# Reshaping a helical minibinder against FliH

Our starting design was a three-helix minibinder, modelled against the flagellar assembly protein FliH from Bacillaceae. Every structure and binding change here was computed by a model that rates predicted interfaces; nothing was measured.

Target: MERTSLSNVIRVSTELSKKRAIGIQEIKQDLPSVSETVSETEVEKTLLDESKQLVAQANREAESILLEARARAKQIEVELAERATQLEQQWEERKLQAQSEGYETGFSAGESQALSIYEGKLTEAHHLLEQAQDQVEQSIVKNEPFLIELVLSIVRRVLKSELEHEGILATMVAQILQEVKDMELVKVYVHPSWYKKLVHSKEELQQQLPACQDFRIIPDGQRNETECVIVTNAGRLDASLDTQLLELKQQLTRVIGKDYVETTN

Starting design: SDAEAARRIAAGAPATPQERADAEVLRALLPILRALERRMRRRGPSSRQAGLRRRMLLFIIEPLQRFVDYVEEH

Folding the sequences together gives this model.
């Protein structure tokens, strides 16, 4: 049906052309009078007026087309200006967001790197300190075991003088008691001379033994003046000063002797 | 005697030549004692007696340092 529509339009147009050709119904054999000759001047004037109106209409249509084109162009310019403004605002927002995100990322990365470098520097400093301590120990080794004995005799002399003070002696016993603070029974055996110095501190010392139910300081005249033995429900500890200095001597000799021998080999 | 030395030091008397010599030796020793104490602390004690050894070393350092400081002031 639709395909015959185009064919019908062509046929109808063709049919109209034939009817105009056939529709010559006027027989124009009219003899002209004087008045009809005067009509020729009016026909020319009418045709001129119609020509002027046709040109004026064409000019008005042309102006209308130009006005519409200019309005359309102006509308496009406004729309483009608005888009440009919107894009500039969006670009500025993205720029500010990217700057903020870049700063935050950079700050976080810098903070993490600084912490990592700091931790590495602390580890290196600790290692260098240990090396410096070892170098001092090596200097002593080169001067023979005799010097170790001399050093310990000086230590013993200074410590015996310091321990005449009852506050310092009480501090020593307090350190010893830290190793037995979980015991229920603690007996401290000392020479009577140290007992006299410690008896005034007994309650202070007992406060450092929260688990202890029976704390005693026992004077024993058979003990050496620097002897100190701790007896607990789990066994005994030798806290005598001479024992501790002998153990220190052995520690110094092992550290110093091993490093010197291994280095020369 | 030990009591006489303690009384002199408590009174702030000038350091004797012997005390100056002792202080020189102890000044060199103290860093080594501190290093030993730190090594023992890191390892941890294997027994109560070993723990006592570390605590006694820590105790010993204090009066030795105090003696060295006394000699330097006097």
């Amino acid at each position: 049906m639709e395909r015959t529509s185009l064919s019908n339009v062509i046929r109808v147009s063709t049919e109209l052309s034939k009817k105009r050709a056939i529709g010559i119904q006027e027989i124009k054999q009219d003899l002209p009078s004087v008045s009809e000759t005067v009509s020729e001047t009016e026909v020319e004037k009418t045709l001129l007026d119609e020509s002027k109106q046709l040109v004026a209409q064409a000019n008005r249509e042309a102006e209308s087309i130009l006005l519409e084109a200019r309005a359309r162009a102006k509308q496009i310019e406004v729309e483009l200006a608005e888009r440009a403004t919107q894009l500039e605002q969006q670009w500025e927002e993205r720029k500010l967001q990217a700057q903020s995100e870049g700063y935050e990322t950079g700050f976080s990365a810098g903070e993490s790197q600084a912490l990592s470098i700091y931790e590495g520097k602390l580890t290196e400093a600790h290692h260098l300190l240990e090396q410096a301590q070892d170098q001092v120990e090596q200097s002593i080794v080169k001067n023979e075991p005799f010097l170790i004995e001399l050093v310990l005799s000086i230590v013993r002399r200074v410590l015996k003088s310091e321990l005449e003070h009852e506050g310092i002696l009480a501090t020593m016993v307090a350190q010893i008691l830290q190793e037995v603070k979980d015991m229920e029974l603690v007996k401290v055996y000392v020479h009577p001379s140290w007992y006299k110095k410690l008896v005034h501190s007994k309650e202070e010392l007992q406060q450092q033994l929260p688990a202890c139910q029976d704390f005693r300081i026992i004077p024993d005249g058979q003990r050496n003046e620097t002897e100190c033995v701790i007896v607990t429900n789990a066994g005994r500890l030798d806290a005598s000063l001479d024992t501790q200095l002998l153990e220190l001597k052995q520690q110094l000799t092992r550290v110093i002797g091993k490093d010197y021998v291994e280095t020369t080999n | 005697s030990d009591a006489e030395a303690a009384r002199r030091i408590a009174a702030g008397a000038p350091a004797t030549p012997q005390e100056r010599a002792d202080a020189e030796v102890l000044r060199a020793l103290l860093p080594i004692l501190r290093a030993l104490e730190r090594r023992m602390r890191r390892r941890g004690p294997s027994s109560r007696q070993a723990g006592l050894r570390r605590r006694m070393l820590l105790f010993i350092i204090e009066p030795l340092q105090r003696f060295v400081d006394y000699v330097e002031e006097h």

The binder has 74 residues, and every residue numbered above 100 below belongs to the target. Binder helix 1 lay beside the target's Lys160, Ser161 and Glu164. Helix 2 set hydrophobic side chains against Val151, Ile154, Val158 and Leu248. Helix 3 covered a nonpolar stretch including Leu159, Met172 and Ile176, with arginines pairing with acidic residues around it.

Each trial mutated the best design so far, which we'll call the parent.

## Trial 1

We begin with Ala6His and Val25Trp. Ala6 touched the target's Ser161 and Glu164, while Val25 rested on Val151 and Ile154. Predicted binding was essentially unchanged, and the parent stayed. His6 reached His165 but lacked the backbone hydrogen bond to Ser161, and Trp25 added Leu147 and Leu150. Extra contact brought no net benefit.

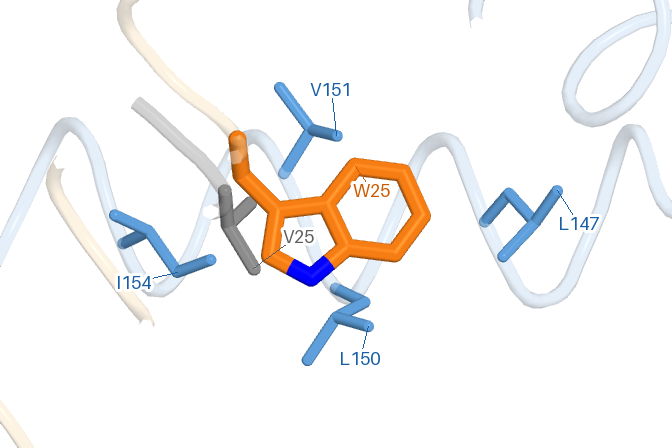
Val25Trp beside Leu147, Leu150, Val151 and Ile154, with the old side chain gray, the new one orange and target residues blue. Dashes in these pictures mark polar contacts in a single prediction; a bond that most other predictions lack is treated as absent in the text.

## Trial 2

Next came Gln18Arg, Arg53Met and Phe59Met. Gln18 grazed the target's Arg157, Arg53 formed a salt bridge with Glu247, and Phe59 nestled among Leu163, Ile168, Thr171 and Met172. This was a far poorer predicted binder and was dropped. Arg18 faced a like charge, Met53 gave up the bridge, and Met59 touched only Met172 and Gln175. Any of these could have contributed.

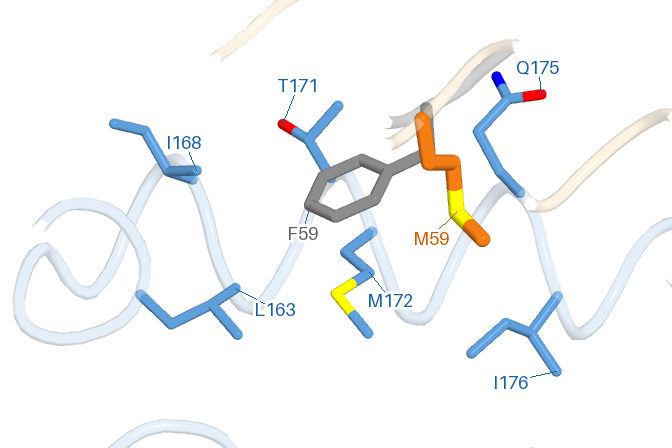
Phe59Met among target Leu163, Ile168, Thr171, Met172 and Gln175.

## Trial 3

Ile9Arg replaced a side chain that only brushed the target's Ser161. Predicted affinity was higher, and this became the parent. Arg9 hydrogen-bonded to Ser161 and formed a salt bridge with Glu162. A long, positive side chain probably suited this polar, acidic spot better than a short hydrocarbon.

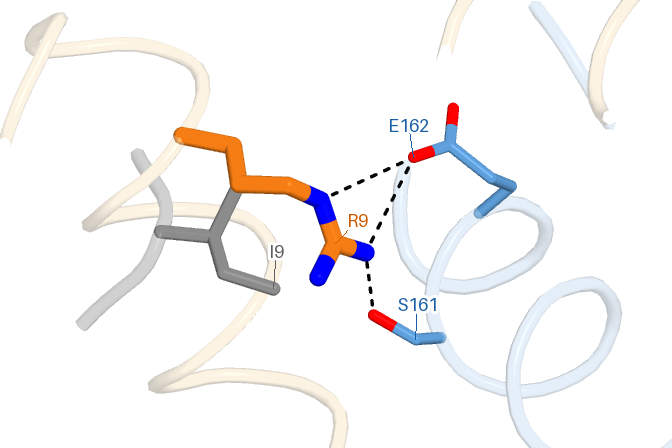
Ile9Arg beside target Ser161 and Glu162.

## Trial 4

Val25Ile added one carbon to a residue that now leaned on the target's Ile154. Predicted binding held steady, so valine stayed. Isoleucine met the same partner, apparently gaining nothing from its extra length.

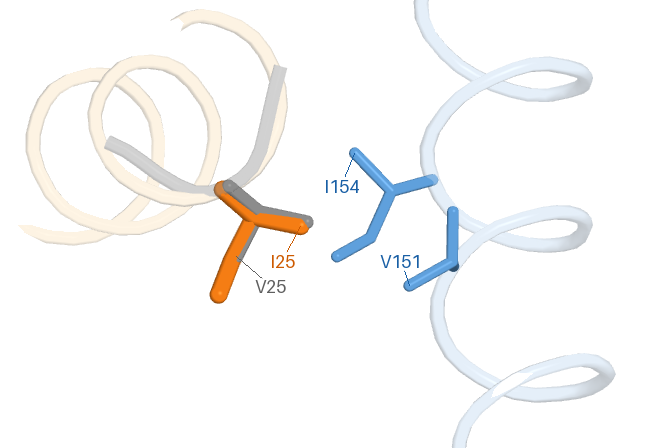
Val25Ile near target Val151 and Ile154.

## Trial 5

Here Glu24Leu accompanied Arg53Asn. Glu24 had no lasting target contact, while Arg53 paired with Glu247. The variant was predicted to bind more tightly and became the parent. Leu24 also stayed clear of the target; Asn53 hydrogen-bonded to Gln244 and still touched Glu247. A compact amide may fit well here, though we cannot separate the two mutations.

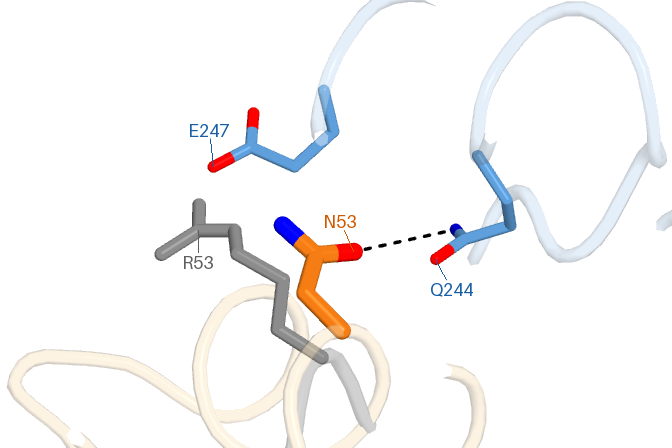
Arg53Asn with target Gln244 and Glu247.

## Trial 6

Now take Arg7Glu, Val25Ile and Gln49Arg. Arg7 had no regular partner, Val25 touched the target's Ile154, and Gln49 hydrogen-bonded to the backbone of Asp238. Predicted affinity was lower, and the parent stood. The mutated positions kept their contacts, but binder Arg48 left Met183 and Leu237, and Asn53 switched its hydrogen bond to Glu247. These shifts offer no clear explanation.

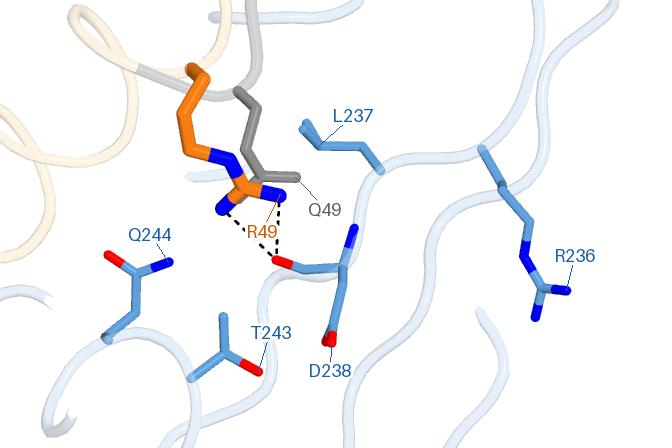
Gln49Arg near target Arg236, Leu237 and Asp238.

## Trial 7

Gln18Tyr, Gly51Tyr and Leu52Tyr introduced three aromatic rings. Gln18 and Gly51 skimmed the target's Arg157 and Glu179, respectively; Leu52 sat against Ile176, Glu179, Leu237 and Ala239. Predicted binding was weaker, so none was kept. The binder shifted, with Tyr18 reaching Leu115 and Tyr118, Tyr51 still skimming Glu179, and Tyr52 losing Ile176 and Ala239. Tyrosine may have been too bulky for leucine's niche.

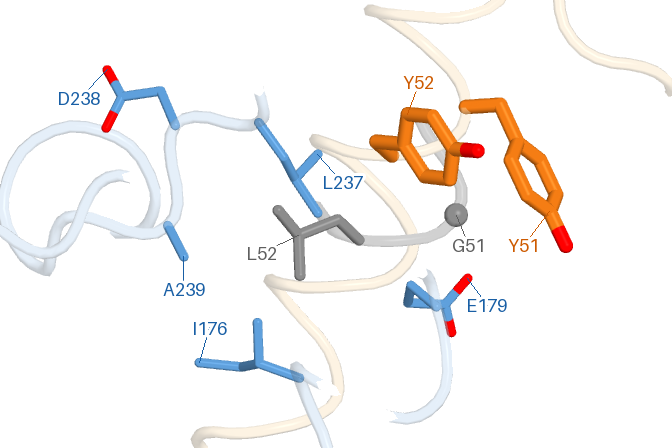
Leu52Tyr and Gly51Tyr near target Ile176, Glu179, Leu237 and Ala239.

## Trial 8

Arg9Asp, Arg43Asn and Gln49Tyr came together. Arg9 engaged the target's Ser161 and Glu162, Arg43 lay near the similarly charged Lys258, and Gln49 bonded to Asp238's backbone. The variant was predicted to bind much more weakly and was discarded. Asp9 and Asn43 found no stable partners, and Tyr49 made only glancing contacts. Trial 3 makes the charge reversal near Glu162 a plausible contributor.

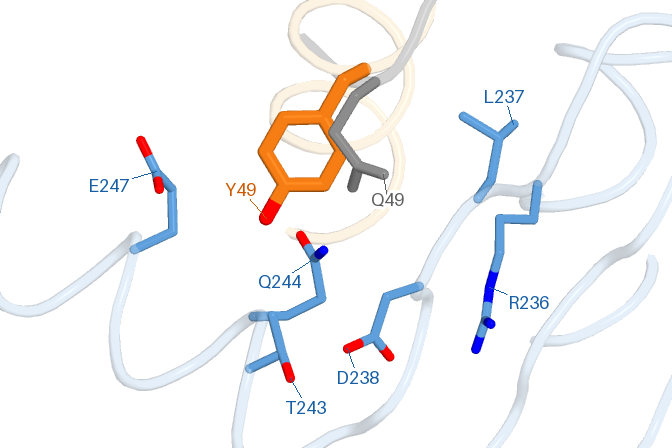
Gln49Tyr near target Leu237, Asp238, Thr243, Gln244 and Glu247.

## Trial 9

Consider Arg39Lys, Leu52Lys and Pro63Ile. Arg39 brushed the target's Val255, Leu52 filled its niche by Ile176, and Pro63 touched Leu159 and Glu162. The result was a poorer predicted binder, and we kept the parent. In a shifted pose, Lys39 paired with Glu137, Lys52 paired with Glu247, and Ile63 added Ile168. But Lys52 lost Ile176, Leu237 and Ala239, so the new salt bridges perhaps failed to repay lost hydrophobic packing.

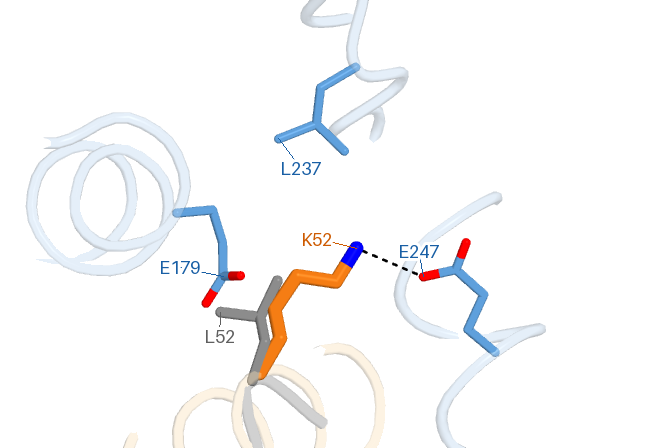
Leu52Lys with target Glu179, Leu237 and Glu247, the old binder superimposed on the new pose.

## Trial 10

Ala3Arg, Ala10Leu and Phe59Leu followed. The alanines lightly touched the target's Glu164 and His165, respectively, while Phe59 occupied its pocket. Predicted affinity was lower, leaving the parent in place. Arg3 formed a salt bridge with Glu164, and Leu10 had no consistent contact. Leu59, like methionine earlier, abandoned Leu163, Ile168 and Thr171, suggesting that this pocket needs the ring's breadth.

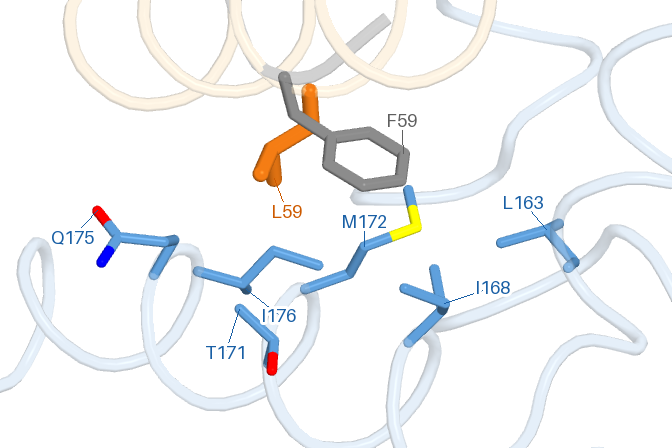
Phe59Leu among target Leu163, Ile168, Thr171, Met172, Gln175 and Ile176.

## Trial 11

Arg54Glu reversed the charge of a residue with no persistent target contact. Predicted affinity was about the same, and arginine stayed. Glutamate found no partner either, which probably explains the indifference.

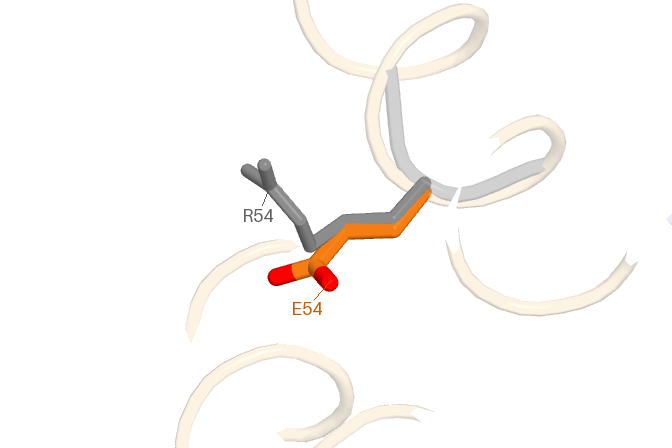
Arg54Glu, with no target residue near enough to draw.

## Trial 12

Leu36Phe and Arg55Trp enlarged two interface residues. Leu36 touched the target's Gln251; Arg55 lay against Gln178 and formed a salt bridge with Glu179. Predicted binding was weaker, and both were dropped. Phe36 added Leu248, Leu252 and Val255, while Trp55 touched Gln175 and hydrogen-bonded to Glu179. Losing the charge pair may have outweighed the wider packing.

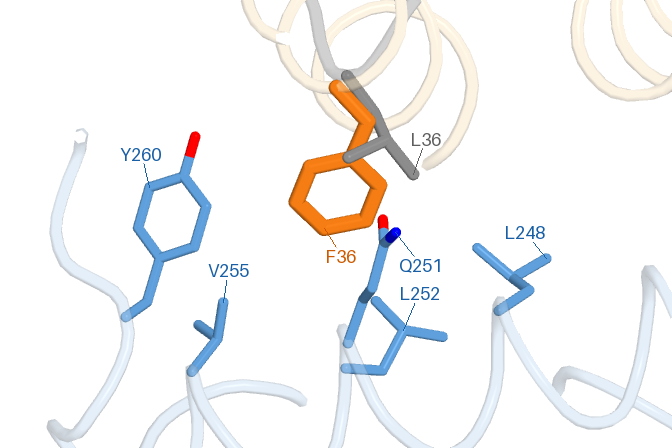
Leu36Phe against target Leu248, Gln251, Leu252 and Val255.

## Trial 13

Val25Ile returned alone on the current parent, where valine still touched the target's Ile154. Predicted binding was again effectively unchanged, and valine remained. Isoleucine simply preserved that contact, so the two seemed interchangeable.

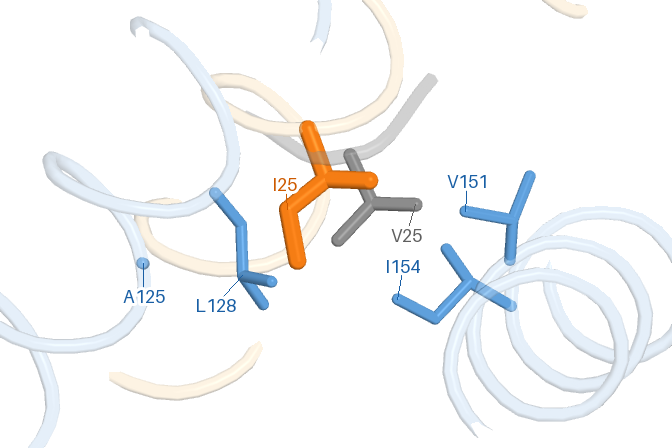
Val25Ile near target Val151 and Ile154.

## Trial 14

Then came Ala3Asn, Asp22Glu and Leu29Phe. Ala3 grazed the target's Glu164, Asp22 touched Ile154 and paired with Arg157, and Leu29 rested on Val151. The variant was predicted to bind more weakly and was set aside. Asn3 and Glu22 kept the old contacts, and Phe29 added Ile140, Leu252 and Ile256. Binder Asp2 slipped off Lys160 and Glu164, but the cause of the decline remained unclear.

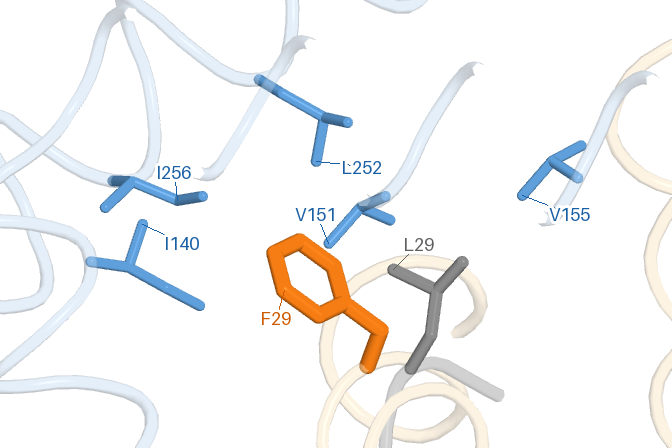
Leu29Phe among target Ile140, Val151, Leu252 and Ile256.

## Trial 15

Ala6Ile was paired with Asp22Pro. Ala6 sat against the target's Glu164, and Asp22 held its salt bridge to Arg157. Predicted affinity was far lower, so the parent stayed. The binder moved, Ile6 touched Ser161 and Glu164, and Pro22 kept only Ile154. Proline removed the charge pair and, lacking a backbone NH, may also have distorted helix 2.

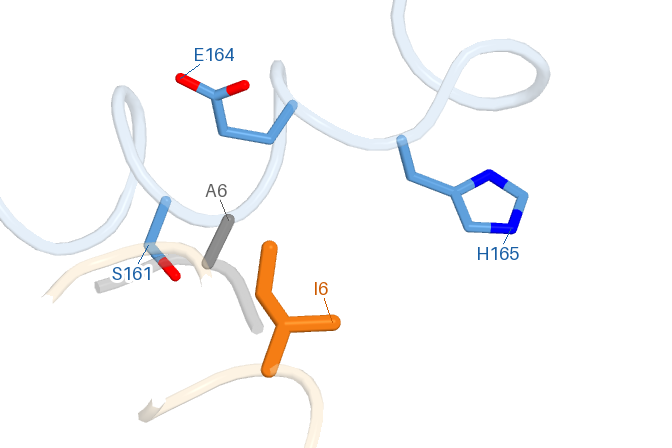
Ala6Ile beside target Ser161, Glu164 and His165.

## Trial 16

This trial combined Gln49Arg, Pro63Val and Glu72Arg. Gln49 bonded to the backbone of the target's Asp238, Pro63 touched Leu159 and Glu162, and Glu72 had no steady partner. The variant was a better predicted binder, and all three were kept. Their partners were unchanged, so contacts don't explain the gain. Removing a proline might have steadied helix 3, though Pro63Ile belonged to a losing combination, as did Gln49Arg itself.

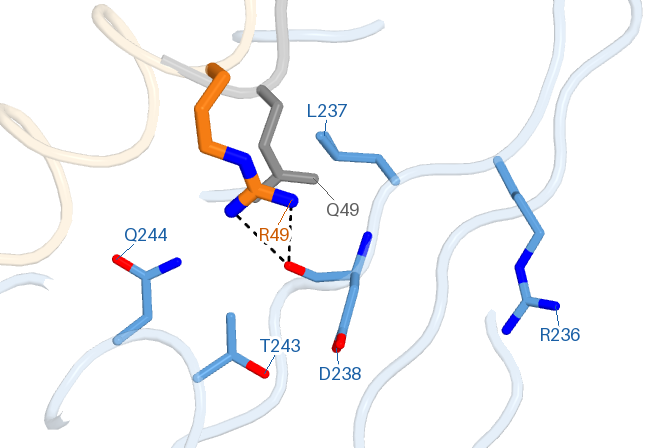
Gln49Arg near target Arg236, Leu237 and Asp238.

## The final design

Trial 16 gave the best design, a far better predicted binder than the start, with a confidently modelled interface. It carried Ile9Arg, Glu24Leu, Gln49Arg, Arg53Asn, Pro63Val and Glu72Arg.

Final design: SDAEAARRRAAGAPATPQERADALVLRALLPILRALERRMRRRGPSSRRAGLNRRMLLFIIEVLQRFVDYVREH

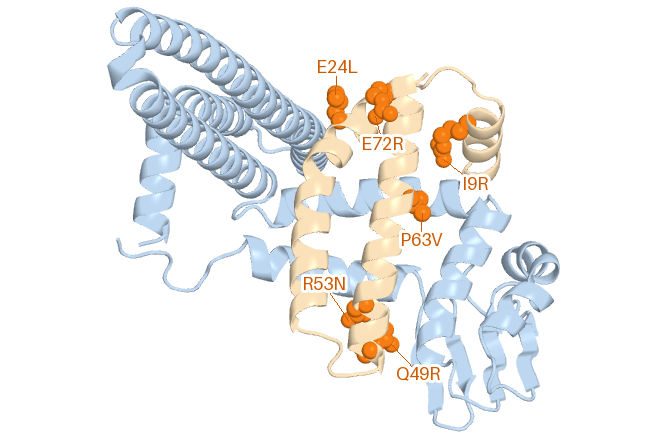
The final complex, with the target pale blue, the binder pale orange and the changed side chains as orange spheres.

## What this target wants

The predictions favor a hydrophobic centre. On the binder, that means leucine at 52 against the target's Ile176, Leu237 and Ala239, and phenylalanine at 59 against Leu163, Ile168 and Met172. Leu26, Leu33, Met56, Ile60, Leu64 and Phe67 supplied further packing but were never varied. Position 25 accepted valine or isoleucine.

Around that centre, they favor matched polar partners: binder Arg9 with Ser161 and Glu162, Asp22 with Arg157, and Arg55 with Glu179. Asparagine at 53 beside Glu247, valine at 63 and a hydrogen-bond donor at 49 for Asp238's backbone complete the pattern. Only Ile9Arg was shown to raise predicted affinity on its own.

They argue against an acid at 9, proline at 22, tyrosine or lysine at 52, and losing the ring at 59, although each came with other mutations. Nor do they reward bulk for its own sake: larger aromatic residues at 25, 29 and 36 touched more of the target, yet none of those designs was predicted to bind more tightly.